Mutations in an antibody Fv against a DUF3850 domain-containing protein

The target was a DUF3850 domain-containing protein from Gammaproteobacteria, and the binder was an antibody Fv, with residues numbered sequentially along each chain.

Target sequence: MKKHELKIDSILYKAVRTGVKTAEIRKDDRNYQVGDILIFSPVDNLTQKSVSPDFCCREVTHKLDGGQYGIEKGYCLLSMKNI

Starting Fv, heavy chain then light chain: VH: QVQLVQSGAEVKKPGSSVKVSCKASGGIFRLMAISWVRQAPGQGLEWMGWIIPVLDRTNYAQKFQGRVIITADESSNTAYMELNSLKSEDTAVYYCAKNRDEDPSLSVISRGGALDIWGQGTMVTVSS VL: DIVLTQTPLSLPVSLGDQASISCRSSQSLLGIYGTIDLHWYLQKPGQSPKLLIYKVSNRDSGVPDRFSGSGSGTDFTLKISRVEAEDLGVYFCSQTSSDYTITFGAGTKLELK

Structure prediction before any mutation:
């Protein structure tokens, strides 16, 4: 089980933290696996500066590798649940 | 509901070390932010540092940098505070305390937020 | 470090009085996130501190509505509209800085005349 600290656009963060957004698309440069923990920290999309001391955590429940279903090769779709 | 239960009182000699434990029950320990705060007799509160197990990260007050080690054992839901090179001025009650969660049902944690749950305190006496 | 100065250090009252406790910071507490992490705690004799008010004005669960917090910038106030015996003890303000470190005020002892 690995822990992945991820910056996320503050608008998308709001959707994750309220439980509306339950999936994430990322470049698979971290070899995400089912059971890994995603740690989302909100940033301003333009400046990449933190916009909150808060963060939220999700567990990966499914990984779909890219190169299929319209997802670019080298990316993945991560399904996630609350911990 | 979350409870924090600390180890018992200790008497130590100057120059020695002390390690105080703080066991959490209720909640999800790895998602807690646990602070250590001390209070010398008749004095105010002094924050020493925190640990956030899910981040594998600690933050120490500058005054204690190099003397304090805060750790967590997720298998036992226990945080530890170790203070080295003890002096008589380190005689105090040592508290652990948990940051208030912004939304625990959605696993939203805040770094260094308000301390909403406190342990019972551990008296550490440093005397020759 | 941000210094929090509490006044008064001792506040003698009669039961039923209104009480007002000041916490002043050496710098503005308006954080880079647009929030103010200024909190209030009560420590009753022989007990651990307990959270009363978080983020200036929000009462923690179970805190009676006779407690109210207010303030902005560098000046913050805790008010008790009618002091009861269970309110006696030492009140501390605290702040969290942008590097996530915490400091406390020196405390205000609320005690009977």
């Amino acid at each position: 089980m690995k822990k992945h600290e991820l910056k996320i656009d503050s608008i998308l963060y709001k959707a994750v933290r309220t439980g509306v957004k339950t999936a994430e698309i990322r470049k698979d440069d971290r070899n995400y696996q089912v059971g890994d923990i995603l740690i989302f920290s909100p940033v301003d999309n333009l400046t990449q500066k933190s916009v909150s001391p808060d963060f939220c955590c999700r567990e990966v429940t499914h990984k779909l590798d890219g190169g299929q279903y319209g997802i670019e090769k080298g990316y993945c779709l991560l399904s996630m649940k609350n911990i | 509901q979350v409870q924090l239960v600390q180890s018992g009182a200790e008497v130590k000699k100057p120059g020695s070390s002390v390690k105080v434990s703080c066991k959490a029950s209720g909640g999800i320990f790895r998602l807690m932010a646990i602070s250590w705060v001390r209070q010398a007799p008749g004095q105010g509160l002094e924050w020493m540092g925190w640990i956030i197990p899910v981040l594998d990260r600690t933050n120490y007050a500058q005054k204690f940098q190099g003397r304090v080690i805060i750790t967590a054992d997720e298998s036992s839901n226990t945080a530890y505070m170790e203070l080295n090179s003890l002096k008589s001025e380190d005689t105090a009650v040592y508290y652990c305390a948990k940051n208030r969660d912004e939304d625990p049902s959605l696993s939203v944690i805040s770094r260094g937020g308000a301390l909403d749950i406190w342990g019972q305190g551990t008296m550490v006496t440093v005397s020759s | 470090d941000i210094v929090l100065t509490q006044t008064p250090l001792s506040l003698p009252v009669s039961l039923g009085d209104q009480a007002s406790i000041s916490c002043r910071s050496s710098q503005s507490l308006l954080g880079i996130y647009g929030t103010i992490d200024l909190h209030w705690y009560l420590q009753k004799p022989g007990q651990s501190p307990k959270l009363l008010i978080y983020k200036v004005s929000n009462r923690d669960s179970g805190v009676p509505d006779r407690f109210s917090g207010s303030g902005s910038g560098t000046d913050f106030t805790l008010k008790i509209s009618r002091v009861e015996a269970e309110d006696l003890g030492v009140y501390f303000c605290s702040q969290t800085s942008s590097d996530y470190t915490i400091t406390f005020g020196a405390g205000t002892k609320l005690e009977l005349k």

All structures and binding effects reported here were calculated; none was measured in an experiment.

The first mutant carried light-chain Thr96Val, in CDR-L3. Compared with the starting Fv, the mutation was predicted to be harmless, leaving binding about the same. Neither the threonine nor the valine held a steady contact with the target, so exchanging a polar side chain for a greasy one of similar size probably had little to act on. The starting Fv remained the running best.

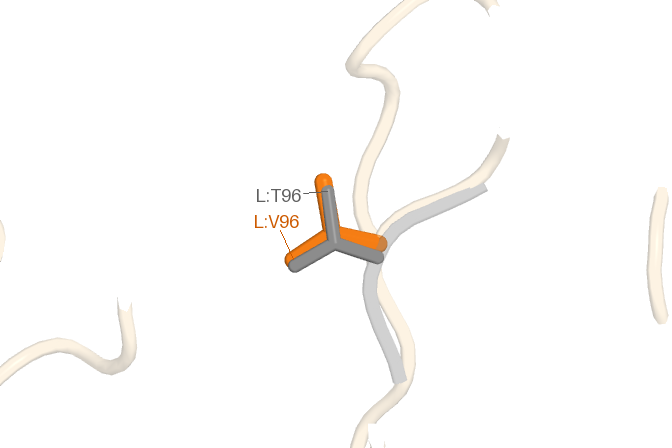
Light-chain Thr96Val, with the old side chain in gray and the new one in orange; no residue of the target, which is colored blue in these close-ups, is near enough to be drawn. Throughout, dashed lines are the polar contacts of just the one model drawn; the text counts only contacts that most of the models share.

The next mutant combined heavy-chain Pro53Met/Ile109Thr with light-chain Tyr33Lys, in CDR-H2, CDR-H3 and CDR-L1. Together they were predicted to leave binding about unchanged. Heavy-chain residue 53 kept its backbone hydrogen bond to the target's Lys3, and residue 109 kept both its backbone pairing with Phe55 and its side-chain contact there. The light chain changed more: Tyr33 had hydrogen-bonded to Ser50 and lain against Ser50, Val51, Ser52 and Pro53, whereas Lys33 only grazed Val51. The surviving heavy-chain contacts may have compensated, but the separate effects could not be told apart. The starting Fv was kept.

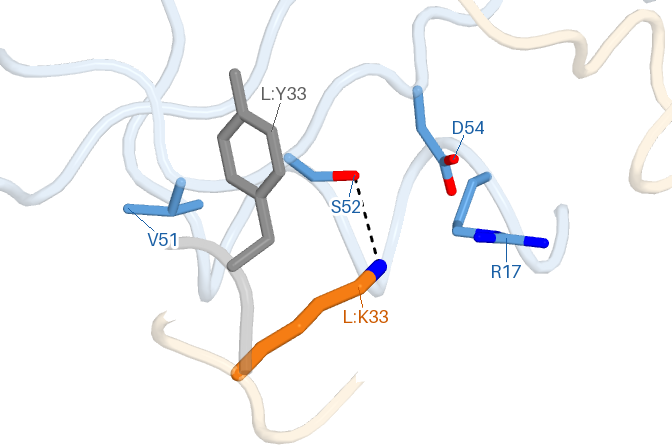
Light-chain Tyr33Lys, with the old binder laid onto the new pose, near the target's Arg17, Val51, Ser52 and Asp54.

Heavy-chain Asp103Leu, in CDR-H3, was then tried on the starting Fv. It was predicted to be harmless, with no clear gain or loss. Asp103 had made no steady contact, while Leu103 rested against the target's Arg17. A greasy side chain beside a charged one probably adds little, which would fit the flat result. The mutation was not carried forward.

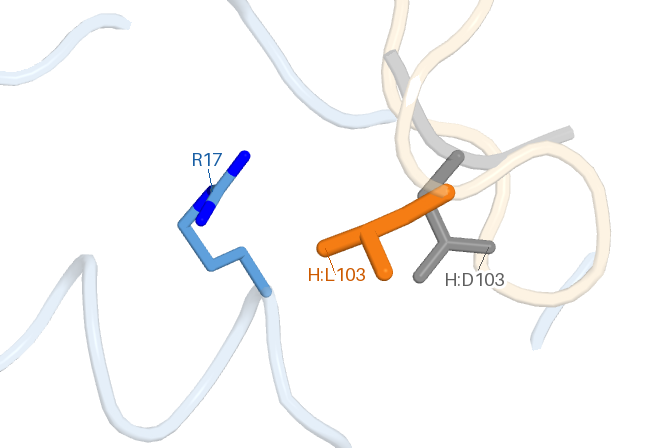
Heavy-chain Asp103Leu beside the target's Arg17.

Light-chain Tyr100Asp, in CDR-L3, was also predicted to leave binding about where it was. The tyrosine had sat against the target's Pro53, and the aspartate made no steady contact. Elsewhere in the model, heavy-chain Glu102 gained a salt bridge with the target's Arg17, which may have offset the lost aromatic contact. The starting Fv stayed the running best.

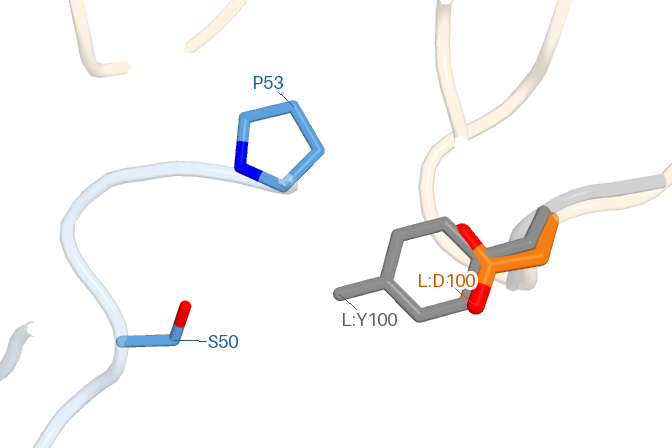
Light-chain Tyr100Asp near the target's Ser50 and Pro53.

A mutant with heavy-chain Ile52Phe, in CDR-H2, followed. This mutation was predicted to impair binding. Both the isoleucine and the phenylalanine touched the target's Phe55, so the listed contacts do not explain the loss. One possibility is that the larger ring fitted less comfortably in a space that had suited isoleucine. The running best was unchanged.

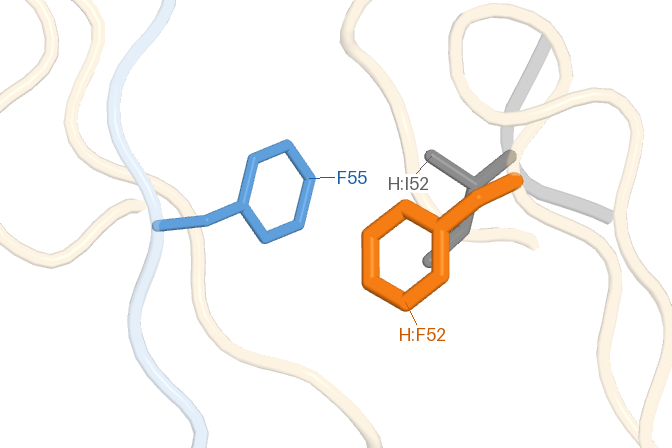
Heavy-chain Ile52Phe against the target's Phe55.

Light-chain Asp37Tyr, in CDR-L1, was tested next. It was predicted to strengthen binding and became the running best. Asp37 had made no steady contact with the target, whereas Tyr37 lay against Pro53. Aromatic rings generally sit well against proline, and that new contact may account for the gain, even though light-chain Tyr33 lost its hydrogen bond to the target's Ser50 in the same model.

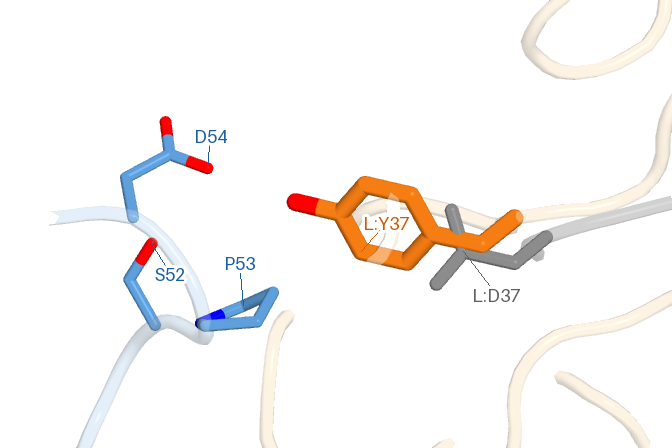
Light-chain Asp37Tyr near the target's Ser52, Pro53 and Asp54.

On that background, a mutant combined heavy-chain Arg30Ile/Leu106Tyr/Ser107Ala, the first in CDR-H1 and the others in CDR-H3. The set was predicted to improve binding and was carried forward whole. Arg30 had made only marginal contact with the target's Met1 and Ile83, while Ile30 rested on Lys3. Leu106 had touched Thr18; Tyr106 reached Arg17, Thr18, Gly19 and Asn82 and kept the backbone hydrogen bond to Arg58. Ala107 kept the backbone pairing with Cys57 but gave up the serine's side-chain contact there and its hydrogen bond to the backbone of Ile83. Heavy-chain Arg111 also lost its contact with Phe55. The broader reach of the larger, aromatic Tyr106 is a plausible source of the gain, but the three mutations were not separated.

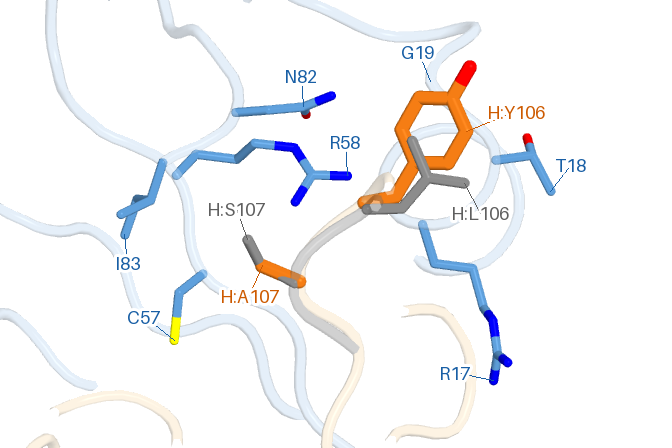
Heavy-chain Leu106Tyr and Ser107Ala near the target's Arg17, Thr18, Gly19, Cys57, Arg58, Asn82 and Ile83.

Heavy-chain Ala107Phe was then introduced at one of those same positions. It was predicted to be strongly harmful. The backbone hydrogen bond between Ala107 and the target's Cys57 disappeared, and although Phe107 touched Asn82, Tyr106 no longer did. Heavy-chain Val108 picked up a contact with Asp54. The bulky ring probably did not fit where alanine had let the loop pair with the target's strand. Ala107 was retained.

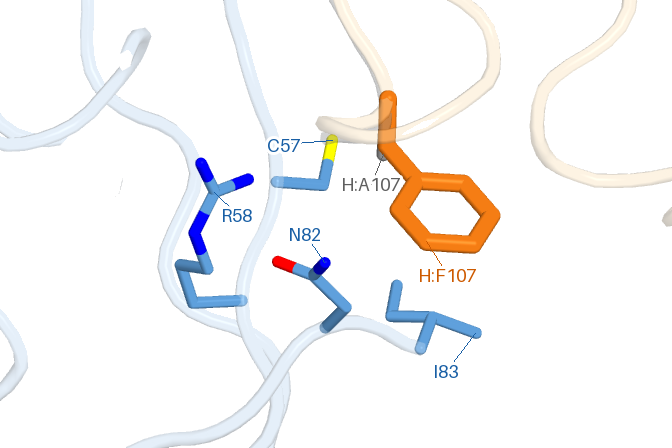
Heavy-chain Ala107Phe near the target's Cys57, Arg58, Asn82 and Ile83.

Light-chain Thr96Val was revisited in the improved background. As in the starting Fv, it was predicted to be harmless. Neither side chain held a steady contact with the target, although heavy-chain Arg111 gained a side-chain hydrogen bond to the backbone of Pro53. The repeated flat result suggests that this position tolerates either side chain. Thr96 stayed.

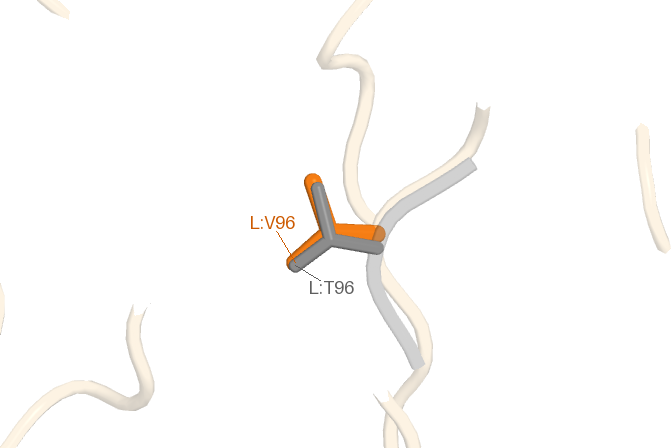
Light-chain Thr96Val in the later background, with no target residue near enough to be drawn.

Heavy-chain Ser105Glu, in CDR-H3, came next. It was predicted to strengthen binding, and the mutant became the running best. The backbone hydrogen bond from residue 105 to the target's Asn82 was the same before and after, and the glutamate side chain formed no listed contact, so the gain is not explained by the contacts. A longer-range attraction between its negative charge and basic residues on the target is possible, but the model showed no salt bridge.

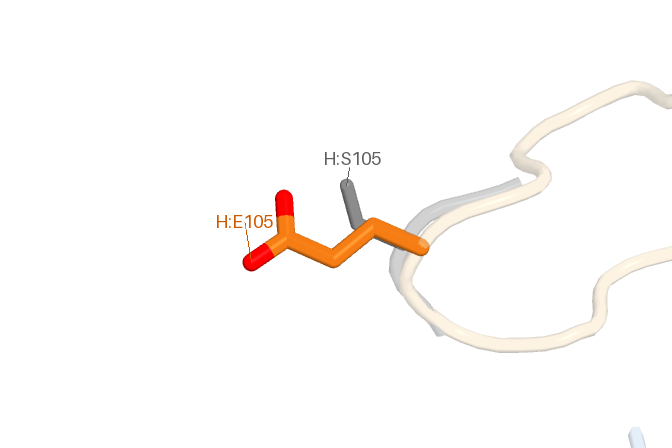
Heavy-chain Ser105Glu, with no target residue near enough to be drawn.

A further mutant joined heavy-chain Leu55Val/Tyr106Ser with light-chain Tyr33Gln. The combination was predicted to weaken binding greatly. Val55 still touched the target's Glu5, Ile39 and Phe55, as Leu55 had. Ser106 kept the backbone hydrogen bond to Arg58 but lost every side-chain contact that Tyr106 had made, with Arg17, Thr18, Gly19 and Asn82. Gln33 kept only Val51 of the four residues Tyr33 had touched. New contacts from heavy-chain Val108 to Asp54 and from the Arg111 side chain to the backbone of Pro53 did not make up the difference. Removing the large aromatic side chain at 106 is a likely contributor, though this mutant alone could not prove it. None of the three was kept.

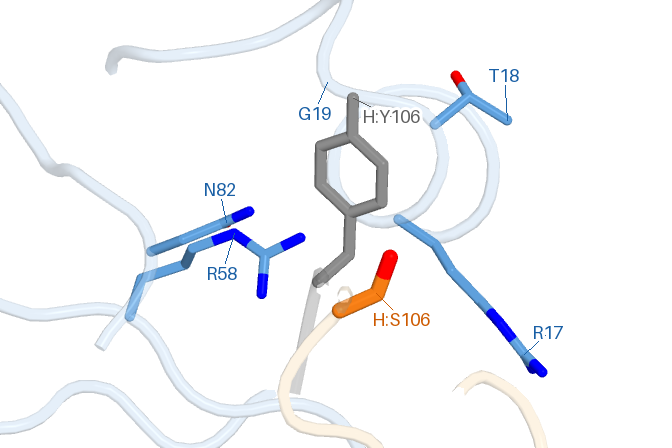
Heavy-chain Tyr106Ser near the target's Arg17, Thr18, Gly19, Arg58 and Asn82.

Heavy-chain Val108Leu, in CDR-H3, was predicted to be strongly harmful, despite being a small change. Val108 had touched the target's Arg17 and Cys56; Leu108 kept Arg17 but exchanged Cys56 for Asp54. The Arg111 side chain gained a hydrogen bond to the backbone of Pro53, and heavy-chain Glu102 no longer sat close to the like-charged Asp54, yet neither change rescued the mutant. The slightly larger side chain may have been too big for a tight space. Val108 was retained.

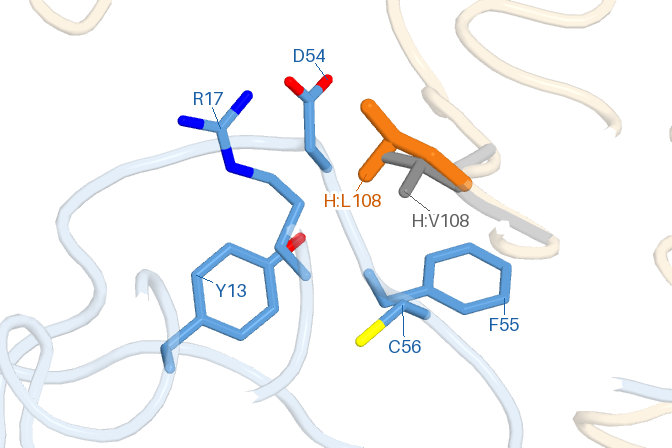
Heavy-chain Val108Leu near the target's Tyr13, Arg17, Asp54, Phe55 and Cys56.

Heavy-chain Glu102Asn was next combined with light-chain Tyr37Glu/Tyr100Asp. This mutant, too, was predicted to bind far more weakly than the running best. Asn102 replaced a close pair of negative charges with a hydrogen bond to the target's Asp54, which on its own looks favorable. On the light chain, however, Tyr37 and Tyr100 had both lain against Pro53, and neither acidic replacement held a steady contact. Heavy-chain Tyr106 gained a side-chain hydrogen bond to the backbone of Thr18 and Val108 touched Asp54, while Arg111 exchanged its backbone pairing with Pro53 for a side-chain hydrogen bond to that residue's backbone. Losing two aromatic contacts at once may explain much of the drop, but the shares were not isolated. The running best stood.

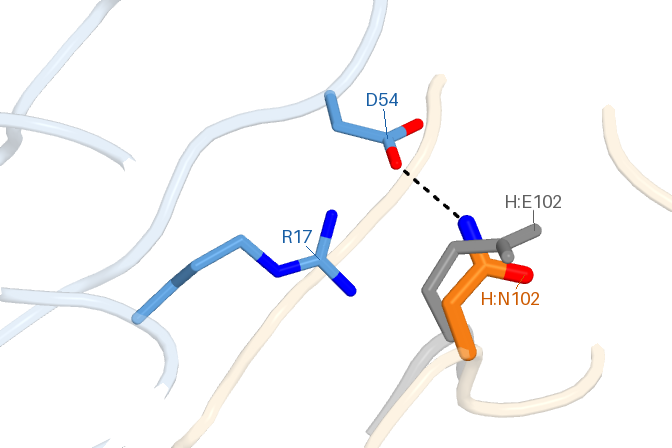
Heavy-chain Glu102Asn near the target's Arg17 and Asp54.

Heavy-chain Gly112Ala, near the end of CDR-H3, was tested next. The mutation was predicted to be helpful, and the mutant became the running best. Gly112 had only skimmed the target's Pro53, whereas Ala112 made a proper contact with it. The added methyl group probably supplied a little more nonpolar surface there. Light-chain Tyr33 also regained its hydrogen bond to Ser50 in this model.

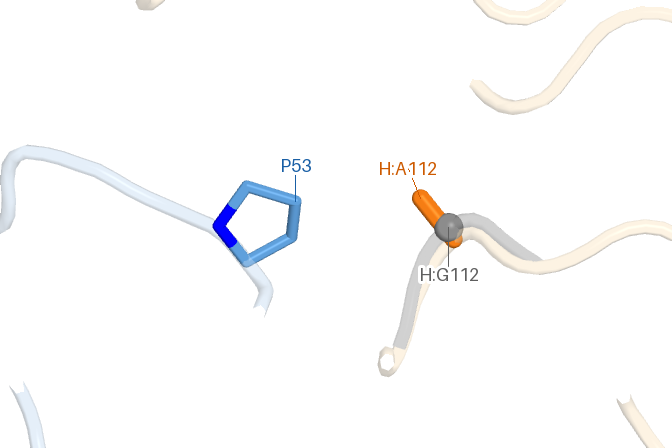
Heavy-chain Gly112Ala beside the target's Pro53.

Heavy-chain Ile109Thr, part of an earlier combination, was now tried alone. It was predicted to weaken binding. Thr109 kept the backbone pairing with the target's Phe55 and still touched its side chain, while Val108 gained Cys56 and Tyr106 lost Asn82. Threonine is more polar than isoleucine and may be a poorer partner for an aromatic ring. The earlier triple mutant containing this mutation had come out about even, but on a different background. Ile109 was kept.

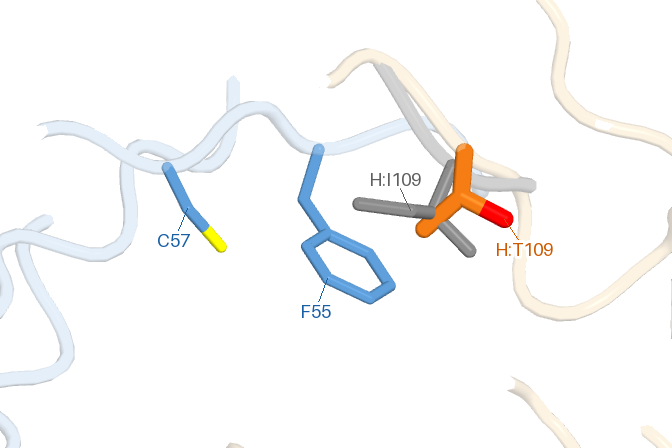
Heavy-chain Ile109Thr near the target's Phe55 and Cys57.

Light-chain Tyr33Gln was likewise separated from its earlier partners. Alone, it was predicted to be harmless. Gln33 lost the hydrogen bond to the target's Ser50 and the contacts with Ser50, Ser52 and Pro53, keeping only Val51, while light-chain Ile32 gained a contact with Ser52. That new contact may have softened the loss. The result also suggests that the damage in the earlier triple mutant came mainly from its heavy-chain mutations. Tyr33 remained in the running best.

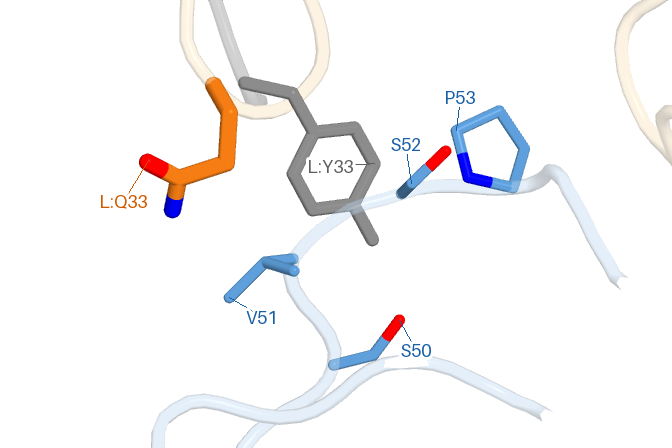
Light-chain Tyr33Gln near the target's Ser50, Val51, Ser52 and Pro53.

Heavy-chain Arg111Leu, in CDR-H3, was predicted to leave binding about the same. Both residues paired through the backbone with the target's Pro53 and touched Phe55 with their side chains. The arginine's charge therefore seems to have mattered little here. The mutation was not carried forward.

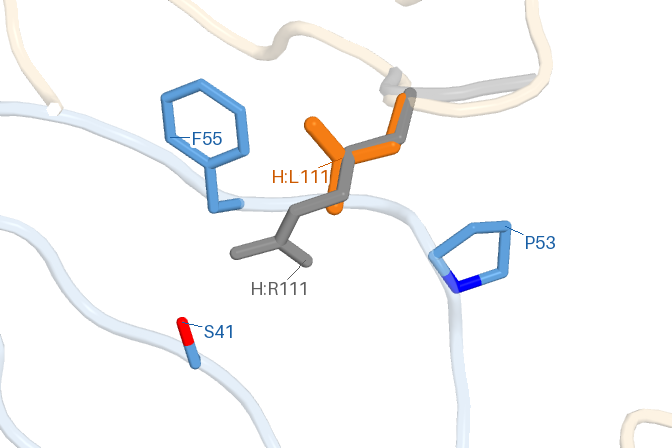
Heavy-chain Arg111Leu near the target's Ser41, Pro53 and Phe55.

The best design overall was thus the Gly112Ala mutant, which combined heavy-chain Arg30Ile/Ser105Glu/Leu106Tyr/Ser107Ala/Gly112Ala with light-chain Asp37Tyr. It was predicted to bind far better than the starting Fv, through an interface modelled with confidence.

Final Fv, heavy chain then light chain: VH: QVQLVQSGAEVKKPGSSVKVSCKASGGIFILMAISWVRQAPGQGLEWMGWIIPVLDRTNYAQKFQGRVIITADESSNTAYMELNSLKSEDTAVYYCAKNRDEDPEYAVISRAGALDIWGQGTMVTVSS VL: DIVLTQTPLSLPVSLGDQASISCRSSQSLLGIYGTIYLHWYLQKPGQSPKLLIYKVSNRDSGVPDRFSGSGSGTDFTLKISRVEAEDLGVYFCSQTSSDYTITFGAGTKLELK

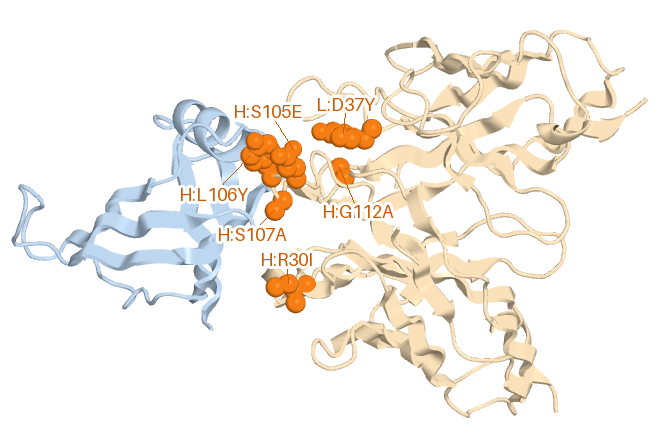
The whole final complex, with the target in pale blue, the binder in pale orange, and the side chains that differ from the start as orange spheres.

For this target, the predictions favored a CDR-H3 that paired through its backbone with the strand around Phe55 and Cys57 while carrying side chains of carefully limited size. Heavy-chain position 107 wanted a small residue: alanine arrived in a helpful set, and phenylalanine was strongly harmful. Position 108 favored valine over leucine, and position 109 favored isoleucine over threonine when tested alone. Position 106 appeared to want a large aromatic side chain to cover Arg17, Thr18, Gly19 and Asn82, although both mutants bearing on this also carried other mutations. Glutamate at 105 was favored for reasons the contacts did not show.

Around the target's Pro53, modest nonpolar or aromatic contacts were favored: alanine at heavy-chain 112 and tyrosine at light-chain 37. Tyr100 could be replaced by aspartate without predicted harm in the starting Fv, but losing it together with Tyr37, alongside Glu102Asn, accompanied a large drop. In CDR-H2, isoleucine was preferred to phenylalanine at position 52. Salt bridges from heavy-chain Arg57 to Glu5 and Glu74 to Lys3 persisted in the final model, but neither was tested by mutation. Light-chain positions 33 and 96 and heavy-chain positions 103 and 111 tolerated the single substitutions tried, which leaves them open to change for other reasons. The main things to avoid were added bulk at heavy-chain 52, 107 and 108, and a polar replacement at 109.